# Reading a Binder Interface on a YbaK-Domain Protein, One Round at a Time

The target is a YbaK/aminoacyl-tRNA synthetase-associated domain-containing protein from Candidatus Uhrbacteria bacterium.

Target sequence: MPSVPVFDRIKDLLNTVGVQYDLKEHAPVFTSQAAADARGAKLEQGAKSLVLHVDKERYILAVISATKQADFHKLRDHLGVRKVRLATPEEVLKVTGCTIGSVPPFGNLLNLPTYVDPSLAMNEIIAFNPGSHTHSILMTYEDYADLVGPEVVAFAK

Starting binder sequence: DLEEILEEAKEQFKKYLKQMRDVVKEFAKAAGIKDKKGRKEYAKEQMEEVMELFKEYWQQQGLLDSEEELKKLDKILEKVLEEDNQ

Structure prediction before any mutation:
Amino acid sequence: MPSVPVFDRIKDLLNTVGVQYDLKEHAPVFTSQAAADARGAKLEQGAKSLVLHVDKERYILAVISATKQADFHKLRDHLGVRKVRLATPEEVLKVTGCTIGSVPPFGNLLNLPTYVDPSLAMNEIIAFNPGSHTHSILMTYEDYADLVGPEVVAFAK
Amino acid sequence: DLEEILEEAKEQFKKYLKQMRDVVKEFAKAAGIKDKKGRKEYAKEQMEEVMELFKEYWQQQGLLDSEEELKKLDKILEKVLEEDNQ
């Protein structure tokens, strides 16, 4: 049985605050397009959560629409650091307890500073995998932003 | 420089497959597949999707631009997956 500890924490948070959300269960999805198809949602509504290694030993969470690619140089410049790189799959698992593709955009629960690109923030409804390849959560961006407190930064290419 | 980029992708993918092998095995059990042949076929299909996820993830870095370079990545990852499936 795959572990879903962050999944439970997300549900607990949403239920405790009283946020409206849709929870969907579906066949395993791995790619962004497969996730959109399983959700019956638009690809741009999908939150792509990238765990990034910055200078020294720090990690951040960069969240962007599934239709976009991140420009790590924009994030490097915003943060004032020397280098930003994608965390390896091994680092992602160690830092988040999730496999790549299942990392939720909840940096507050993952103890990661969180940055969101306008490409996702412009959606009324966002969709993501909550630490599971067989589940998706849909909720308003407004409620997500209120709960998570991300910094909005333009880092799409 | 290209050879270094591709070797890093190869090594990361090998480690990633180890992470995902158990995850995919649990999916086959949850789907109720009991026979060895059916589980093997299910796992093979799911691991191909896992490879596509890795490619999507790896490409977030923008290290490979040309169609030729991307084809080389595809061949390397496919070979790793084939060896893992033995």

The structures and binding outcomes described here all come from a structure prediction model; none was measured.

## Around target F30 and P28

Begin with Y42R + L53M, both on helix 2 of the binder. Y42 only grazes the target's P28, while L53 rests against the target's F30, I100 and G101. Does this pair reduce the binder's affinity for the target?

No, the predicted affinity seems steady. The starting design therefore remains the running best, and neither mutation is carried forward. R42 makes no lasting contact with the target. M53 keeps all of L53's neighbors and adds target T31, although binder E49 lets go of F30. One likely reason for the small effect is that methionine, like leucine, is greasy and of similar size.

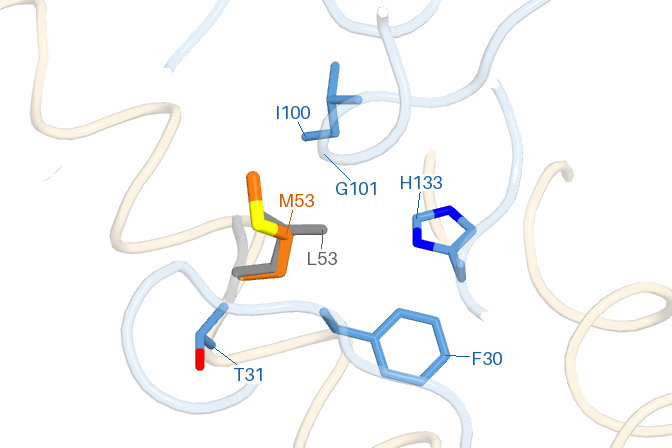
L53M in close-up, with the old side chain gray, the new one orange and target residues F30, T31, I100, G101 and H133 blue. These views use one predicted model apiece and draw its polar contacts as dashes; only those that persist from model to model count as bonds in the text.

Now take Y16I + F27Q, both on helix 1. Y16 leans on target P89 and I100. F27 sits among target P28, F30, H133 and T134. Can this combination be regarded as beneficial for engagement of the target?

No, it is predicted to be detrimental, and by a large margin, so the running best is unchanged. I16 holds on to both of Y16's neighbors, but Q27 keeps only P28 and T134. Elsewhere, binder F54 loses its contact with P89. A plausible reason is that glutamine puts a polar group where an aromatic ring had greasy company. Y16I came along too, so its share of the damage is unknown.

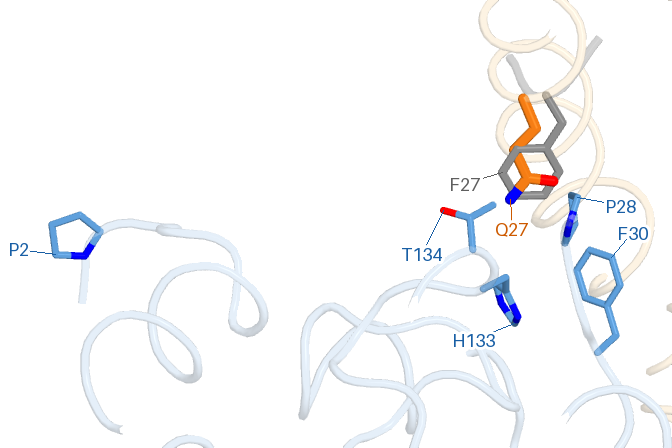
F27Q in close-up, with target residues P2, P28, F30, H133 and T134.

Back on helix 2, consider E52D + L53I. E52 just brushes target T31, and L53 still has F30, I100 and G101 around it. True or false: these mutations would cost the binder some of its binding to the target?

True; the model predicts a plain loss, and the running best stands. I53 keeps F30 and I100 but gives up G101, while D52 makes only glancing contact with F30 and T31. Binder M20 also trades F30 for H133. Yet Y16 gains a hydrogen bond to the backbone of I100, and Q19 gains contact with P89. The contacts pull both ways, so they don't clearly explain the loss.

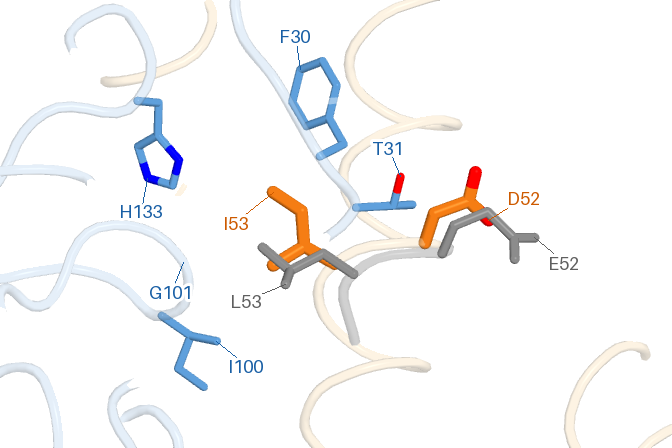
E52D and L53I in close-up, with target residues F30, T31, I100, G101 and H133.

The same helix carries E49D + E56N. E49 rests on target F30. E56 hydrogen-bonds to target S32, both to its side chain and to its backbone. For a short report, what is the expected effect on binding?

Expected to have no real effect, so the running best does not change. D49 keeps its place against F30, as might be expected of a residue with the same charge and a slightly shorter chain. N56 loses both hydrogen bonds and touches nothing lasting on the target. That is a useful surprise: in this prediction, those bonds can go without an obvious penalty.

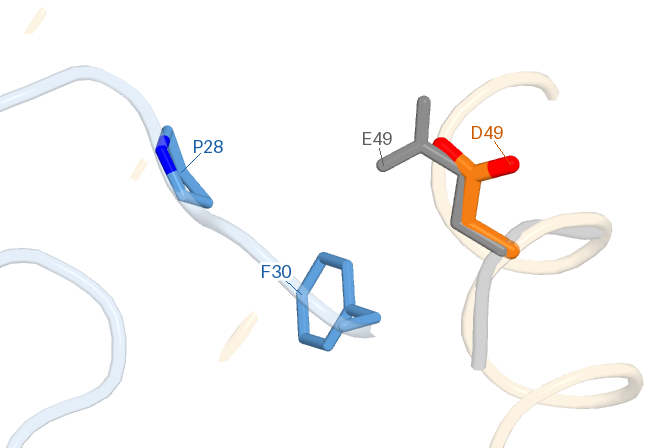
E49D in close-up, with target residues P28 and F30.

Next comes L53N + F54L. L53 has the same three neighbors as before, F30, I100 and G101, and F54 leans on target P89. Will this pair let the binder engage the target more strongly?

No, far less strongly, according to the prediction, and neither mutation is kept. N53 still meets F30 and gains a hydrogen bond to the backbone of I100, and L54 stays against P89. Meanwhile binder Q19 loses its hydrogen bond to the backbone of P89 and its contact with L93. A polar amide beside the aromatic F30 may be a poor match, but F54L could share the blame.

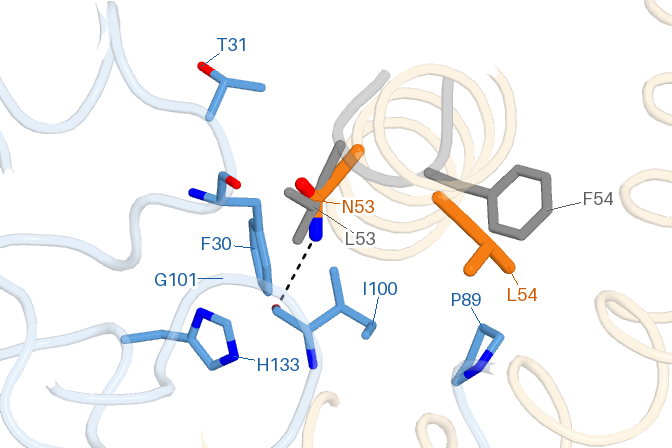
L53N and F54L in close-up, with target residues F30, T31, P89, I100, G101 and H133.

Return to position 27, this time with F27I + V50A. F27 touches target P28, F30, H133 and T134, and V50, on helix 2, rests on F30. Should you expect a boost to binding?

Yes, a boost is predicted, and a plain one. Both mutations are carried forward, giving a new running best. I27 keeps P28 and T134 but not F30 or H133, and A50 only skims F30. Binder M20 now reaches H133, and Q46 reaches F30. Q27 kept the same two target residues as I27, so the likely difference is that isoleucine is greasy where glutamine is polar. How much V50A adds cannot be told from this pair.

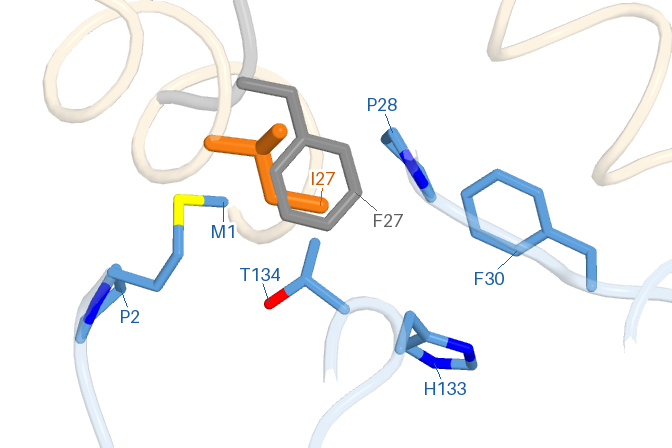
F27I in close-up, with target residues M1, P2, P28, F30, H133 and T134.

## Toward target P89 and K48

On this new background, try Q19W + E56T. Q19, on helix 1, hydrogen-bonds to the backbone of target P89 and leans on L93. E56 touches target T31 and hydrogen-bonds to the side chain and backbone of S32. Does the pair reduce the binder's affinity for the target?

Yes, the predicted affinity seems to fall sharply, and the running best stays put. W19 makes plenty of contact, with P89, E90 and L93, but without the hydrogen bond. T56 makes no lasting contact at all. Nearby, binder Y16 loses P89 and M20 loses H133. Tryptophan's bulk may disturb those neighbors, though E56T is an equal suspect.

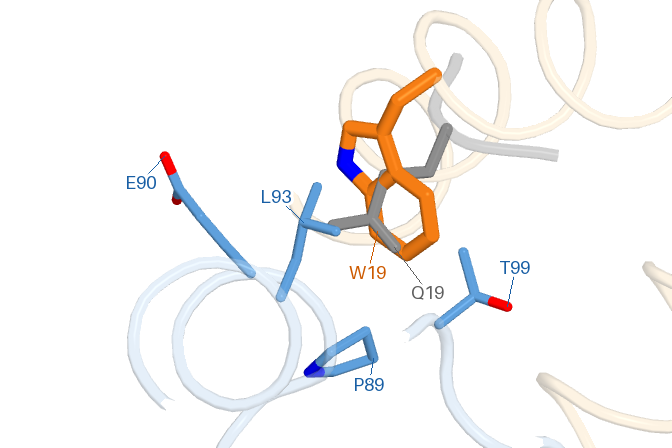
Q19W in close-up, with target residues P89, E90, L93 and T99.

Q12E + Q60K changes one residue on each helix. Q12 rests against target T88 and P89. Q60 both touches target K48 and hydrogen-bonds to it. Can this be regarded as beneficial for engagement of the target?

No, the prediction is strongly detrimental, and the running best holds. The model no longer places the binder on the target with confidence, so there are no new contacts to read. A likely contributor is charge: a lysine at position 60 would bring a second positive group toward target K48. Q12E was never tried apart from Q60K, so its own effect stays open.

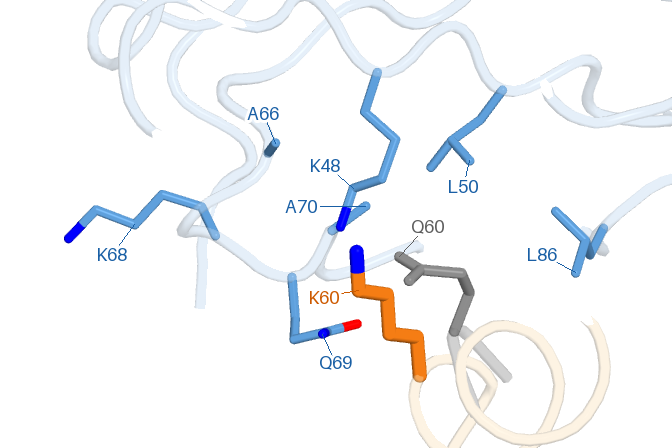
Q60K laid onto the earlier design's pose, with target residues K48, L50, A66, K68, Q69, A70 and L86.

## Helix 2, facing target S32 and A87

E56R + Y57P alters two neighbors in the middle of the interface. E56 has its contact with target T31 and its two hydrogen bonds to S32. Y57 lies against target L86, P89 and I100 and hydrogen-bonds to the backbone of A87. True or false: the pair would cost the binder some of its binding?

True, and the predicted loss is large. Neither mutation is carried forward. Again the docked arrangement becomes too uncertain to describe. Proline usually disrupts a helix when placed within one, which is probably part of the trouble, on top of removing the tyrosine ring. What E56R contributes is hidden here.

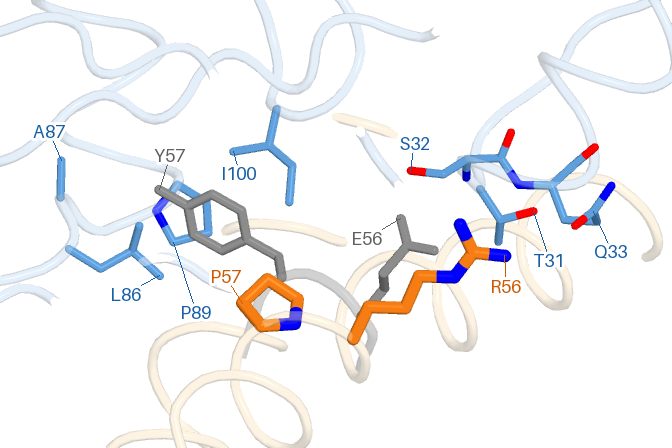
E56R and Y57P laid onto the earlier design's pose, with target residues T31, S32, Q33, L86, A87, P89 and I100.

E49D + E56R gives another view of that arginine. E49 rests on target F30, while E56 again holds T31 and S32. In brief, what is the expected effect on binding?

Expected to diminish it, plainly but not drastically, so the running best is kept. D49 remains against F30. R56 merely grazes T31, and both hydrogen bonds to S32 are gone. E49D was harmless alongside E56N, although on an earlier background, which points suspicion at E56R. Since N56 lost the same bonds without penalty, arginine's size or positive charge may matter more than the missing bonds.

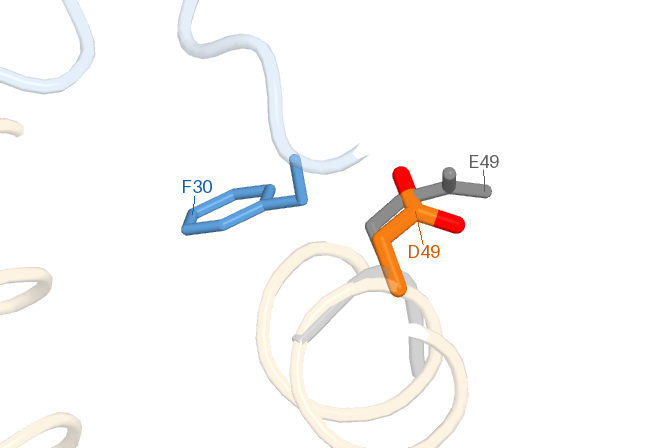
E49D in close-up, with target residue F30.

Now G38A + L53G, both on helix 2. G38 has no lasting contact with the target, and L53 touches F30, I100 and G101. Will these mutations let the binder engage the target more strongly?

Yes, more strongly, by a plain predicted margin. Both are carried forward into a new running best. A38 still touches nothing on the target, and G53 has only fleeting contact with F30 and T31. Binder Q19 gains P89 and A50 settles on F30, while F54 and Y57 both lose P89. These contacts do not explain the gain. Alanine generally suits a helix better than glycine, so G38A may help the binder's own fold, but the pair cannot be separated.

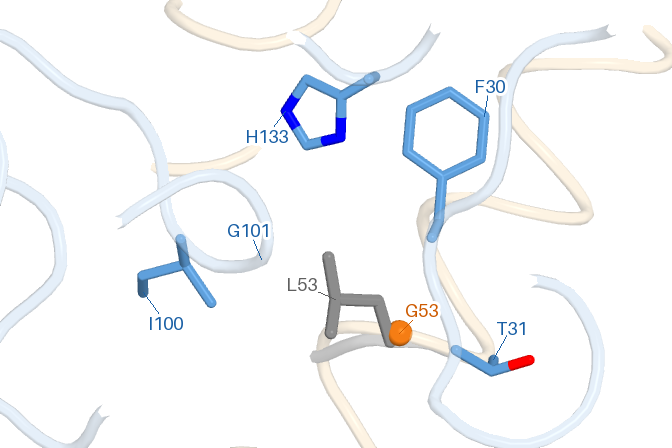
L53G in close-up, with target residues F30, T31, I100, G101 and H133.

## The T99 and H133 edge, and F30 once more

V23S + E52L involves two residues at the margin. V23, on helix 1, lightly touches target T99 and H133, and E52 brushes T31. Should you expect a boost?

No, expect a decline: the predicted loss is plain, and the running best is unchanged. S23 has no lasting contact, while L52 brushes T31 just as E52 did. Losing valine's small greasy contact is one possible cause, but E52L cannot be cleared.

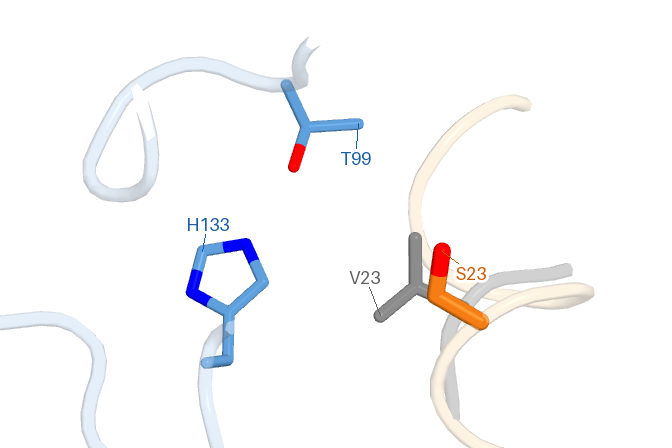
V23S in close-up, with target residues T99 and H133.

With A30E + E49G, A30 lies away from the target and E49 rests on F30. Does the pair reduce the binder's affinity?

No, the predicted affinity seems steady, and the running best stays as it is. E30 touches nothing on the target, and G49 only just meets F30. Glycine has no side chain to offer, so E49's contact probably contributes little, unless A30E quietly compensates.

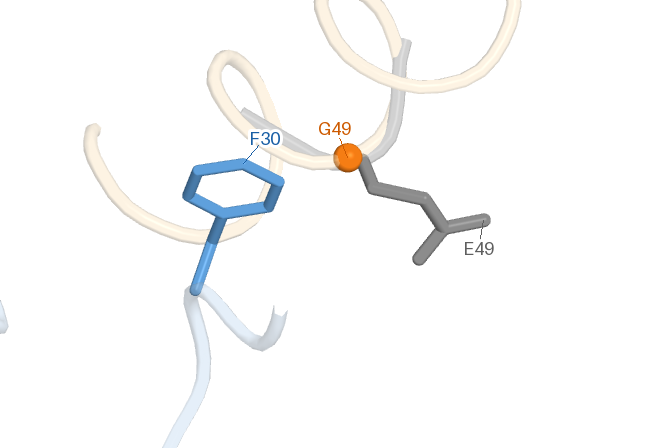
E49G in close-up, with target residue F30.

## Outer contacts at P28, P89 and L86

Q46N + W58F also lies on helix 2. Q46 leans on target P28, and W58 has no lasting contact. Can the pair be regarded as beneficial?

No, it is predicted to be inconsequential, so the running best is retained. N46 keeps P28 and adds F30, F58 skims L86, and binder Q60 gains L86. The extra contacts bring no visible reward. Asparagine and glutamine carry the same polar group, which may be why the swap at 46 is tolerated.

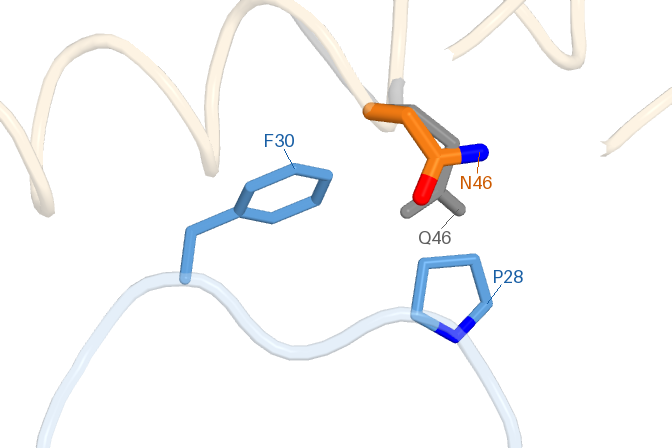
Q46N in close-up, with target residues P28 and F30.

Q19I + Y42W revisits two positions. Q19 now touches target P89 and L93 and hydrogen-bonds to the backbone of P89, and Y42 grazes P28. True or false: the pair would cost the binder some of its binding?

False; binding is predicted to be retained, without improving, and the running best does not move. I19 gives up the hydrogen bond but keeps P89 and L93 and adds E90. W42 settles against P28, displacing binder Q46 from it. Isoleucine's greasy contacts may make up for the lost bond.

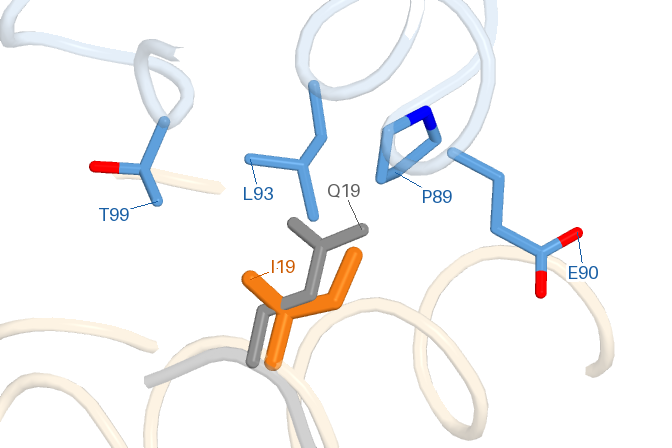
Q19I in close-up, with target residues P89, E90, L93 and T99.

Y57L + Q61L makes two positions greasier. Y57 touches target L86 and I100 and hydrogen-bonds to the backbone of A87, and Q61 rests on L86. What is the expected effect on binding?

Expected to diminish it, and severely, so neither mutation is kept. The model loses confidence in how the two proteins fit together. Leucine has neither an aromatic ring nor a hydroxyl, so it cannot replace everything Y57 offers. Q61L may also contribute.

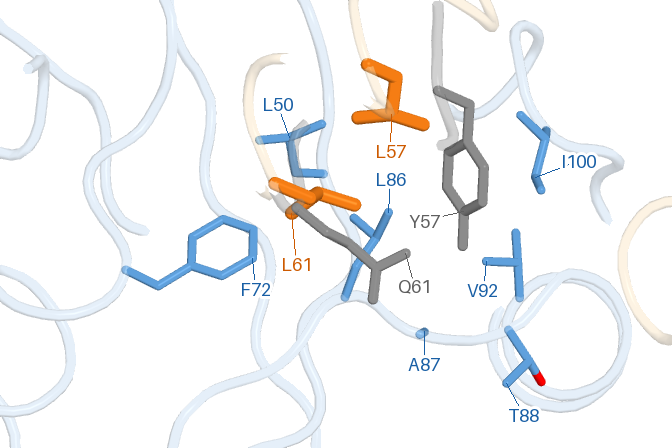
Y57L and Q61L laid onto the earlier design's pose, with target residues L50, F72, L86, A87, T88, V92 and I100.

## The finished interface

The best design overall is the starting binder with F27I + V50A + G38A + L53G. It is predicted to bind far better than the start.

Final binder sequence: DLEEILEEAKEQFKKYLKQMRDVVKEIAKAAGIKDKKARKEYAKEQMEEAMEGFKEYWQQQGLLDSEEELKKLDKILEKVLEEDNQ

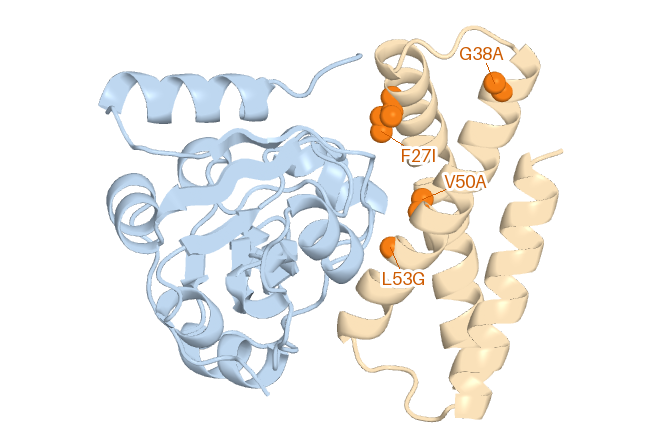
The whole final complex, with the target pale blue, the binder pale orange and the side chains that differ from the start shown as orange spheres.

## What this target wants from a binder

On helix 1, the predictions favor a greasy residue at 27, near target P28 and T134; isoleucine is in the best design, and the polar glutamine appeared in a much weaker one. Q12 and Y16 border P89, and K15 forms a salt bridge with E90. K15 was never varied, so its importance is inferred from contacts alone. Position 19 seems to accept glutamine or isoleucine, while tryptophan is a risk.

On helix 2, Y57 looks central: its ring meets L86 and I100, and it hydrogen-bonds to the backbone of A87. Both replacements, proline and leucine, came with severe predicted losses, though never alone. Polar, uncharged Q60 suits K48, and a lysine there is best avoided. At 56, glutamate is the safe choice and arginine a doubtful one, yet asparagine's tolerance suggests the bonds to S32 are not essential.

Small residues at 50 and 53 are favored near F30, though each arrived with a partner. At 53, methionine was tolerated, while isoleucine and asparagine appeared in weaker designs. Positions 42, 46 and 49 look forgiving. Above all, more contacts did not reliably mean stronger predicted binding.